# A helical minibinder against dihydroneopterin aldolase

The starting design is an 89-residue minibinder that lays two of its three helices against dihydroneopterin aldolase from Candidatus Legionella polyplacis. All the complexes described here are modelled, and the binding outcomes drawn from them are predictions, not measurements.

Target sequence: MYILKIKKLSVETRIGIYEWEQKINQNLKLDIDIKTKYNQHDDQIDNVIDYTEIINTINSHLKNNSFKLIETVAYSTAKIIKNKFKLNSVKITVCKPQTITNAKNVCITLKC

Starting design: MSEAEMRARLDAIVDVFVDTYAQAQAIEKRSPHLSDADRREVARLKREMWALVARADARVGSHGPNEEFDYMLTRMRQLQALIRALAAQ

The predicted pose of the binder on its target:
């Protein structure tokens, strides 16, 4: 059993509950852990998860939509990649940088 | 001042904010040609613009002097001029 980790993926989207937030792009930072199998051990690309296509799917999803809550970003992103790539287990953390508060980020983690 | 009038004042501030924030993001994408000092200044200006629009939004739902909206719009336009000066380099 292997874990594919996509770390610190930066994606532009519209995110936030305020009207002005919906009019600007902000960078969210995503960490994604995917449990995977590599049973053949034959150094063949066909036998492993295509993480590039996963990243492309995430980029497209976030660029083509707007969101109020980082919880919704986490849920919808996990749902889309689980369904498209037939994944059994996904852990996703979505971090929104904070501009006004002393916290650098506010993050949510979903395991599904 | 009515809530509708306050929202109109907020909308004017937001319009300047949206345009200026986009310009600031465009400057940041010009790396590596941006000096460290200019990079820090753009980051500072972005924080000030955000704080200002958040302050304006909070004012719509609270009491305060009506002149505060005039100040916030004037200050947002000053931040726009500073961002435009950096963009011209």
């Amino acid at each position: 059993m292997y874990i594919l980790k996509i770390k610190k993926l930066s994606v532009e989207t519209r995110i936030g509950i305020y009207e002005w937030e919906q009019k600007i792009n902000q960078n969210l930072k995503l960490d994604i852990d995917i449990k995977t199998k590599y049973n053949q051990h034959d150094d063949q690309i066909d036998n492993v998860i295509d993480y590039t296509e996963i990243i492309n799917t995430i980029n497209s999803h976030l660029k083509n939509n707007s969101f109020k809550l980082i919880e919704t970003v986490a849920y919808s992103t996990a749902k889309i990649i689980k369904n498209k790539f037939k994944l059994n287990s996904v852990k996703i953390t979505v971090c929104k940088p904070q501009t006004i508060t002393n916290a650098k980020n506010v993050c949510i983690t979903l395991k599904c | 001042m009515s809530e509708a009038e306050m929202r109109a004042r907020l909308d004017a501030i937001v319009d300047v904010f949206v345009d200026t924030y986009a310009q600031a993001q465009a400057i940041e994408k010009r790396s590596p040609h941006l000096s460290d000092a200019d990079r820090r200044e753009v980051a500072r200006l972005k924080r000030e613009m955000w704080a200002l629009v958040a302050r304006a939004d909070a004012r719509v739902g609270s009491h305060g002097p009506n002149e505060e909206f005039d100040y916030m719009l004037t200050r947002m336009r000053q931040l726009q001029a500073l961002i435009r000066a950096l963009a011209a380099q």

The interface centres on two hydrophobic target side chains, W20 and I24. From binder helix 1, V14 and F17 rest on target W20, F17 and Y21 meet target I24, and V18 lies against target K23. Further along, binder Q25 hydrogen-bonds to the backbone of target N25, and binder K29 forms a salt bridge with target E12.

From binder helix 2, V53, A54 and D57 also gather around target W20, while R47 leans on target T99. Binder W50 has the widest reach, spanning target E21, I24, Q26, T99 and I100. Each mutant is made from the working design, meaning the best binder so far, and is compared with it.

1. Y21K makes predicted binding far weaker. The helix 1 tyrosine covers target I24, and with lysine in its place the model finds no reliable binding position. A flexible, charged side chain is probably a poor substitute for a ring over this hydrophobic loop residue. The tyrosine stays.

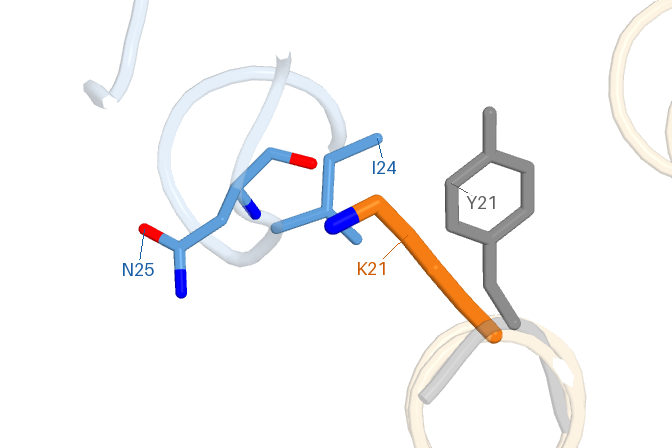
Y21K is laid onto the earlier pose beside target I24 and N25, with the old side chain gray, the new one orange and target residues blue. Only one of the repeated predictions is pictured each time, with dashes for its possible hydrogen bonds; some don't hold up in repeat predictions, and the text doesn't count them.

2. R47K leaves predicted binding essentially unchanged and is not kept. Lysine rests on target T99 from helix 2, as arginine does. Both are long and positively charged, and either seems adequate for this contact.

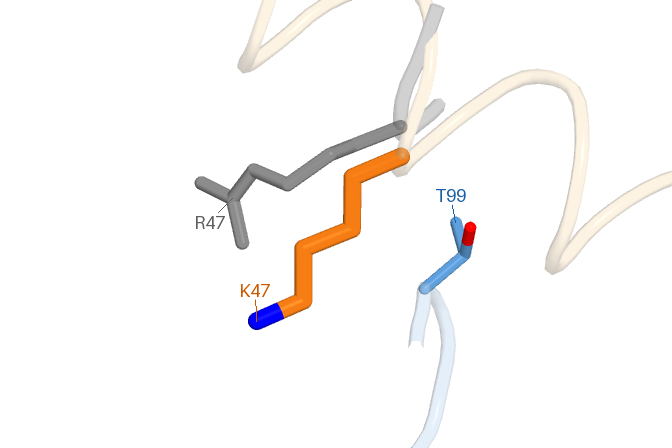
R47K is shown beside target T99.

3. T74S performs about as well as the working design in silico and is set aside. The position lies on helix 3, where neither threonine nor serine makes lasting contact with the target.

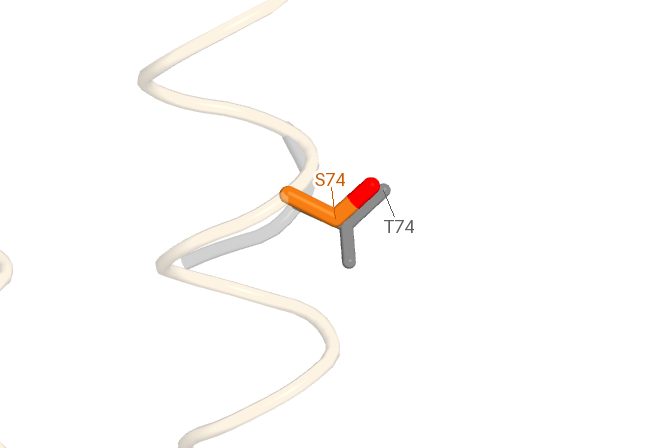
T74S is shown with no target residue near enough to draw.

4. V18Y/W50N/D57V is expected to hurt binding and is rejected. The binder takes a different pose. Its new tyrosine trades target K23 for W20, E21, K96 and Q98, hydrogen-bonding to E21 and K96. Binder N50 offers only a hydrogen bond to target W20 in place of the tryptophan's broad coverage, and binder V57 touches target W20 and I24. The new contacts apparently fail to make up for the old arrangement, though no single substitution can be blamed.

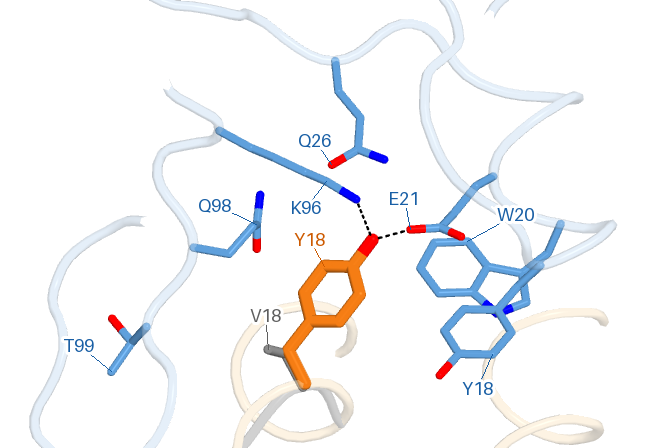
V18Y is shown with the old binder laid onto the new pose, near target W20, E21, K96 and Q98.

5. With W50Q, predicted binding is about the same. Glutamine keeps the contact with target T99, meets target W20 and hydrogen-bonds to target Q26, while binder A54 comes to rest on target I100. These gains may offset the loss of the large ring, suggesting that the patch accepts polar groups as well as hydrophobic ones. The working design retains W50.

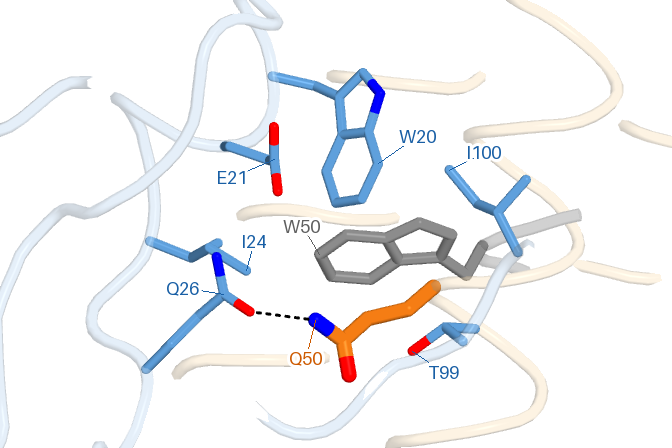
W50Q is shown among target W20, E21, I24, Q26, T99 and I100.

6. Y21L/K29N/W50S underperforms by a wide margin in silico and is dropped. It removes the ring on target I24, the charge paired with target E12 and the broadest contact of helix 2 all at once. The mutant cannot be placed with confidence, and the three losses cannot be weighed separately.

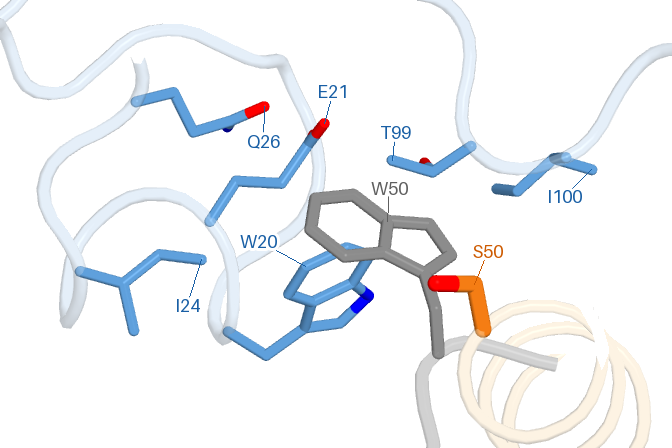
W50S is shown with target W20, E21, I24, Q26, T99 and I100.

7. A54G is expected neither to help nor to hurt, and alanine is retained. Its methyl group on helix 2 rests on target W20, which glycine only grazes. That contact seems dispensable, perhaps because several other binder residues surround the same ring.

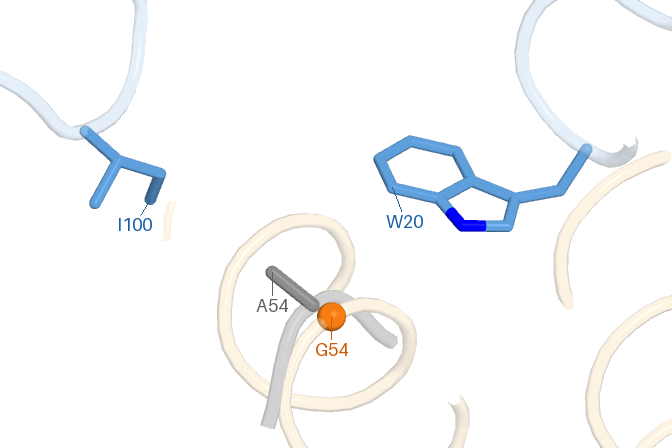
A54G is shown near target W20 and I100.

8. D57L reduces predicted binding and is not adopted. Aspartate lies against target W20, whereas leucine meets target Y18 and I100, and binder W50 loses its contact with target E21. The bulkier hydrophobic side chain may shift helix 2 into a less favorable seat.

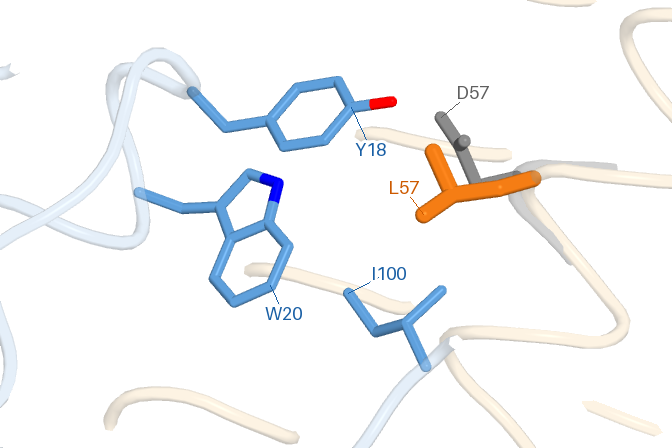
D57L is shown with the old binder laid onto the new pose, beside target Y18, W20 and I100.

9. Y21F matches the working design in silico without replacing it. Phenylalanine still covers target I24. Taken with the lysine mutant, this suggests that the ring does the useful work and the tyrosine hydroxyl adds little.

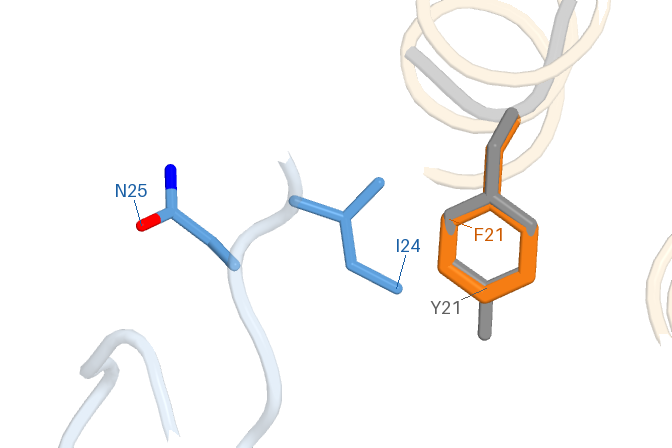
Y21F is shown beside target I24 and N25.

10. For V18G/Q25E/A51F, predicted binding is sharply reduced, and no dependable pose emerges. Glycine removes the side chain touching target K23 and may loosen helix 1. Glutamate puts a charge beside the backbone of target N25, and phenylalanine adds bulk where alanine just brushes target I100. Any of these could be responsible, and none is kept.

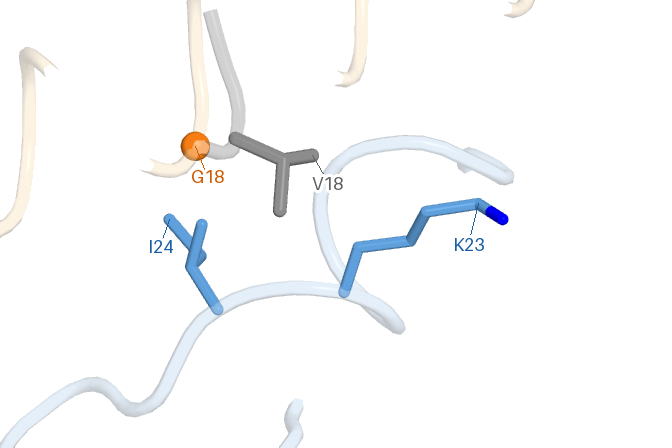
V18G is shown near target K23 and I24.

11. L10F gives stronger predicted binding. Leucine at this helix 1 position has no persistent target contact, while phenylalanine lightly touches target E19 and W20. Binder R7, about a turn away, also gains a salt bridge with target E19. Because the ring's own contact is so light, part of the benefit may come through that charge pair. L10F enters the working design.

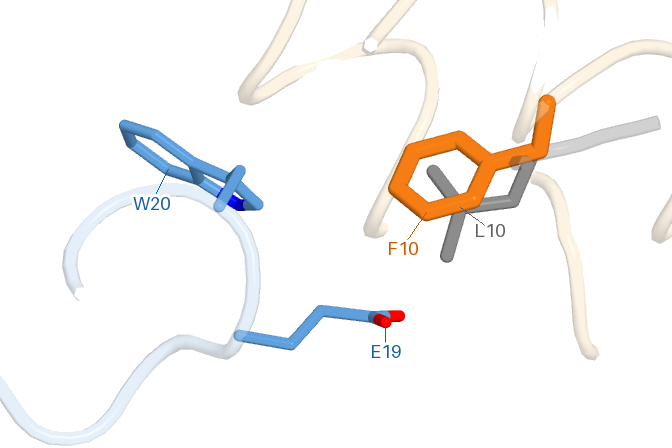
L10F is shown beside target E19 and W20.

12. V18N is expected to hurt binding severely, so valine remains. The valine lies against target K23, and with asparagine the binder has no well-defined position on the target. Lysine has a hydrocarbon stem beneath its charged tip, which plausibly suits a small hydrophobic neighbour better than a polar amide. Asparagine also tends to be unfavorable within a helix.

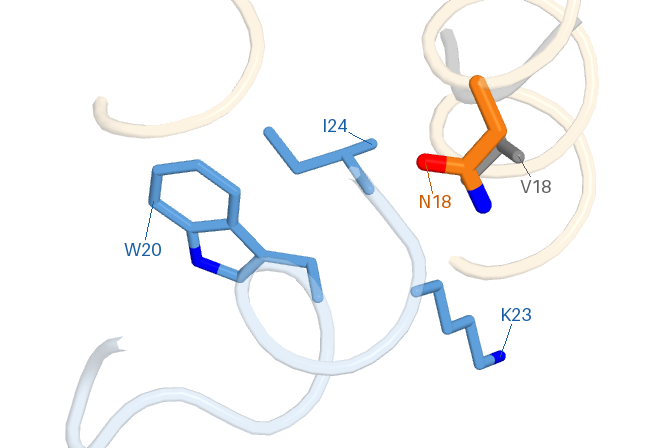
V18N is shown with target W20, K23 and I24.

13. N66E brings no appreciable change in predicted binding and is left out. Neither side chain engages the target consistently from this helix 3 position, so the added charge has no evident partner there.

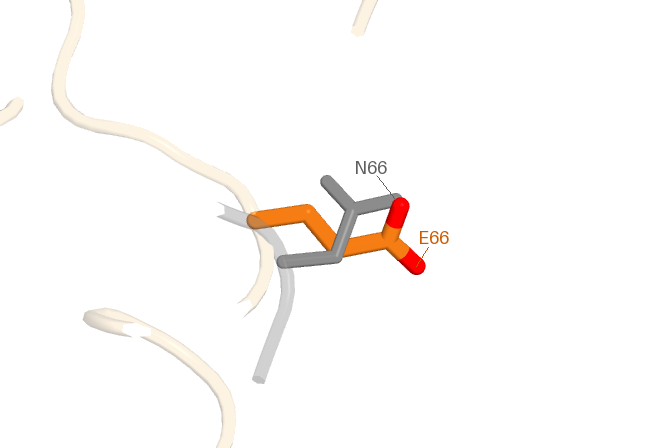
N66E is shown with no target residue within drawing range.

14. R7G/F17V/V53L greatly underperforms in silico and is discarded. Glycine removes the salt bridge to target E19, valine takes away the ring spanning target W20 and I24, and leucine enlarges a side chain already touching target W20. With no trustworthy pose and three changes together, the share of each is unknown.

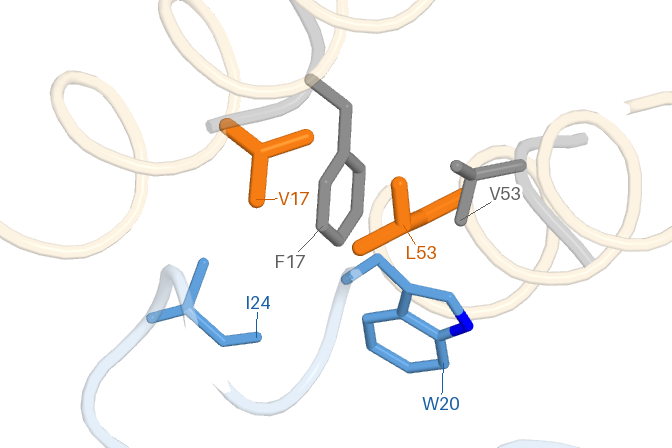
F17V and V53L are shown with target W20 and I24.

15. After D57S, predicted binding is effectively unchanged, and aspartate stays. In the working design, binder D57 touches target W20 but also sits near the like charge of target E19. Serine keeps the contact and removes the charge without benefit, so the repulsion is probably minor. A small polar residue appears to fit here more easily than leucine does.

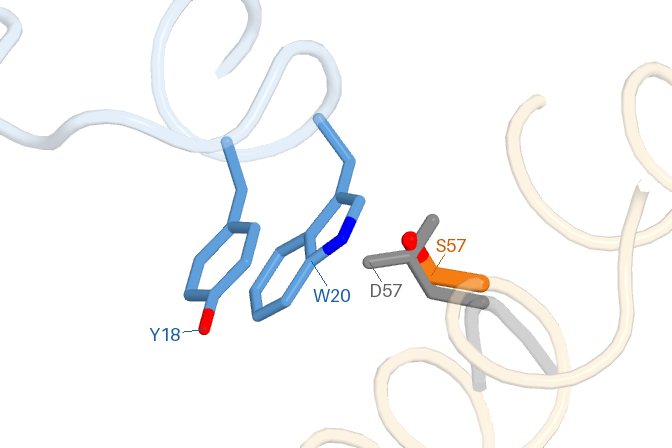
D57S is shown beside target Y18 and W20.

16. V14A/V18F/D57L has much weaker predicted binding and is not carried forward. It trims a side chain on target W20, puts a large ring where valine meets target K23, and repeats the leucine that is unfavorable alone in mutant 8. No convincing pose results, and the effects of the two helix 1 substitutions remain unresolved.

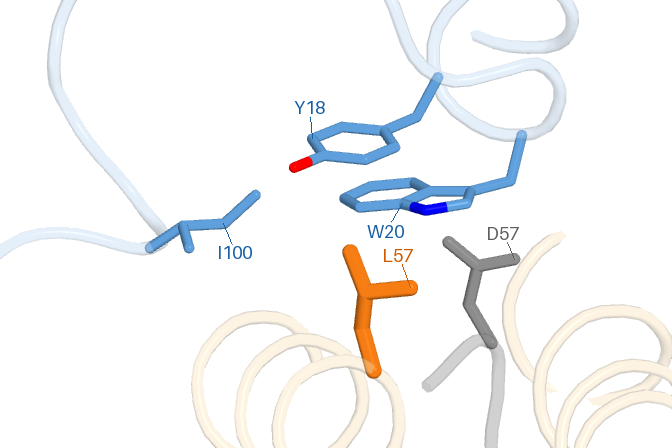
D57L is shown near target Y18, W20 and I100.

17. Y21W outperforms the working design in silico and joins L10F. Tryptophan preserves the contact with target I24 and adds a hydrogen bond to the backbone of target N25. Its indole offers both a broad hydrophobic face and an NH donor, a combination that seems well suited to a loop presenting an isoleucine next to accessible backbone.

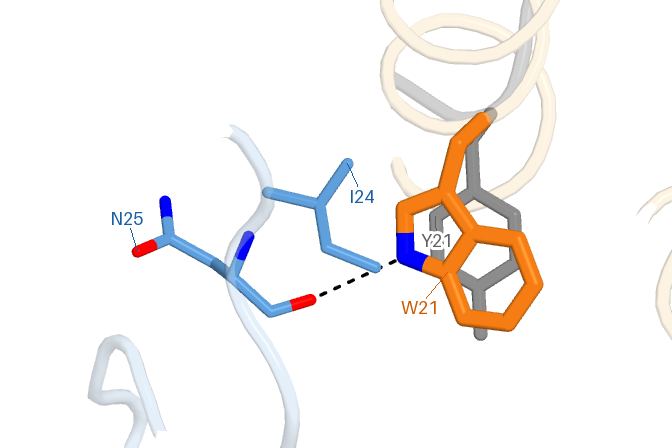
Y21W is shown beside target I24 and N25.

18. Q25N/W50Y/H63D improves predicted binding, and all three substitutions pass into the working design. Binder Y50 keeps every target partner of the tryptophan, adds target W20, and hydrogen-bonds to target E21 and K96. Binder N25 maintains the bond to the backbone of target N25, while binder loop position 63 has no stable contact before or after. The tyrosine, whose hydroxyl can both donate and accept hydrogen bonds, changes the contacts most, but no mutant isolates it and the gain belongs to the set.

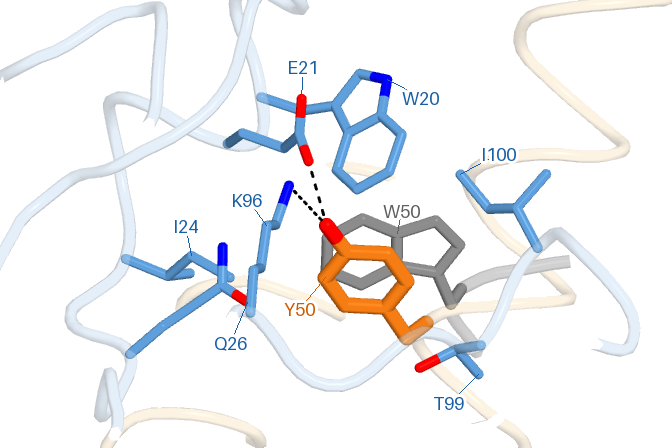
W50Y is shown among target W20, E21, I24, Q26, K96, T99 and I100.

19. With F10K/F17Y/A51Q, predicted binding is weaker, and the working design stands. Binder K10 exchanges a glancing touch on target W20 for a salt bridge with target E19. Binder Y17 still covers target W20 and I24, and binder Q51 rests on target T99 and hydrogen-bonds to its backbone. Binder Y50, however, loses target Q26. The contacts do not clearly explain the decline, although new polar pairs may fail to repay the cost of shedding water.

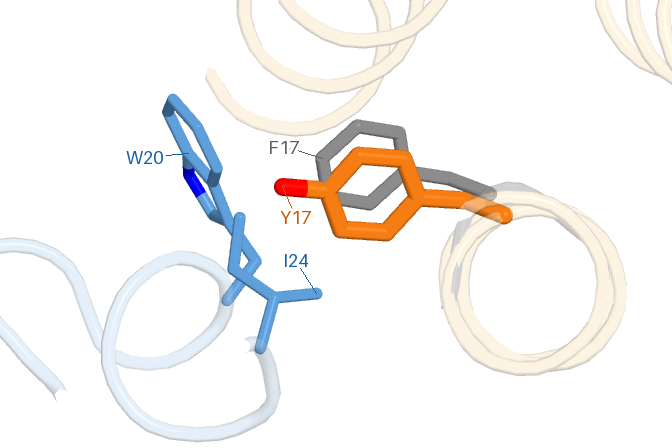
F17Y is shown with target W20 and I24.

The best design overall is mutant 18, which carries L10F/Y21W/Q25N/W50Y/H63D. Its predicted binding is far stronger than that of the starting design, and its interface is modelled with confidence.

Final design: MSEAEMRARFDAIVDVFVDTWAQANAIEKRSPHLSDADRREVARLKREMYALVARADARVGSDGPNEEFDYMLTRMRQLQALIRALAAQ

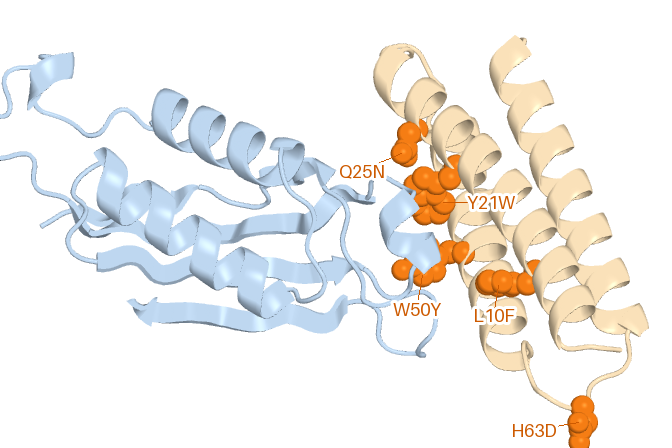
The final complex is shown with the target pale blue, the binder pale orange and the side chains that differ from the start as orange spheres.

The predictions favor a binder that surrounds target W20 and I24 with mostly hydrophobic side chains, supplied here by V14, F17, W21, V53 and A54. Binder position 21 does well with an aromatic ring, and best with tryptophan, which also reaches the backbone of target N25. Binder position 18 favors compact, nonpolar valine against target K23. Phenylalanine is preferred to leucine at binder position 10, where it comes with a salt bridge between binder R7 and target E19.

Binder position 50 faces a mixed polar and hydrophobic patch. Tryptophan and glutamine fare alike, and the best design uses a tyrosine that covers the patch while bonding to target E21 and K96. That design also retains an amide at binder position 25 and pairs binder K29 with target E12, though neither is tested alone. Binder position 57 suits a small polar residue, position 47 accepts arginine or lysine, and the helix 3 substitutions make little difference.

The predictions disfavor lysine at binder position 21, asparagine at 18 and leucine at 57, as well as combinations that strip several established contacts at once. Extra hydrogen bonds and salt bridges do not ensure a gain: they accompany stronger predicted binding where the existing packing is preserved.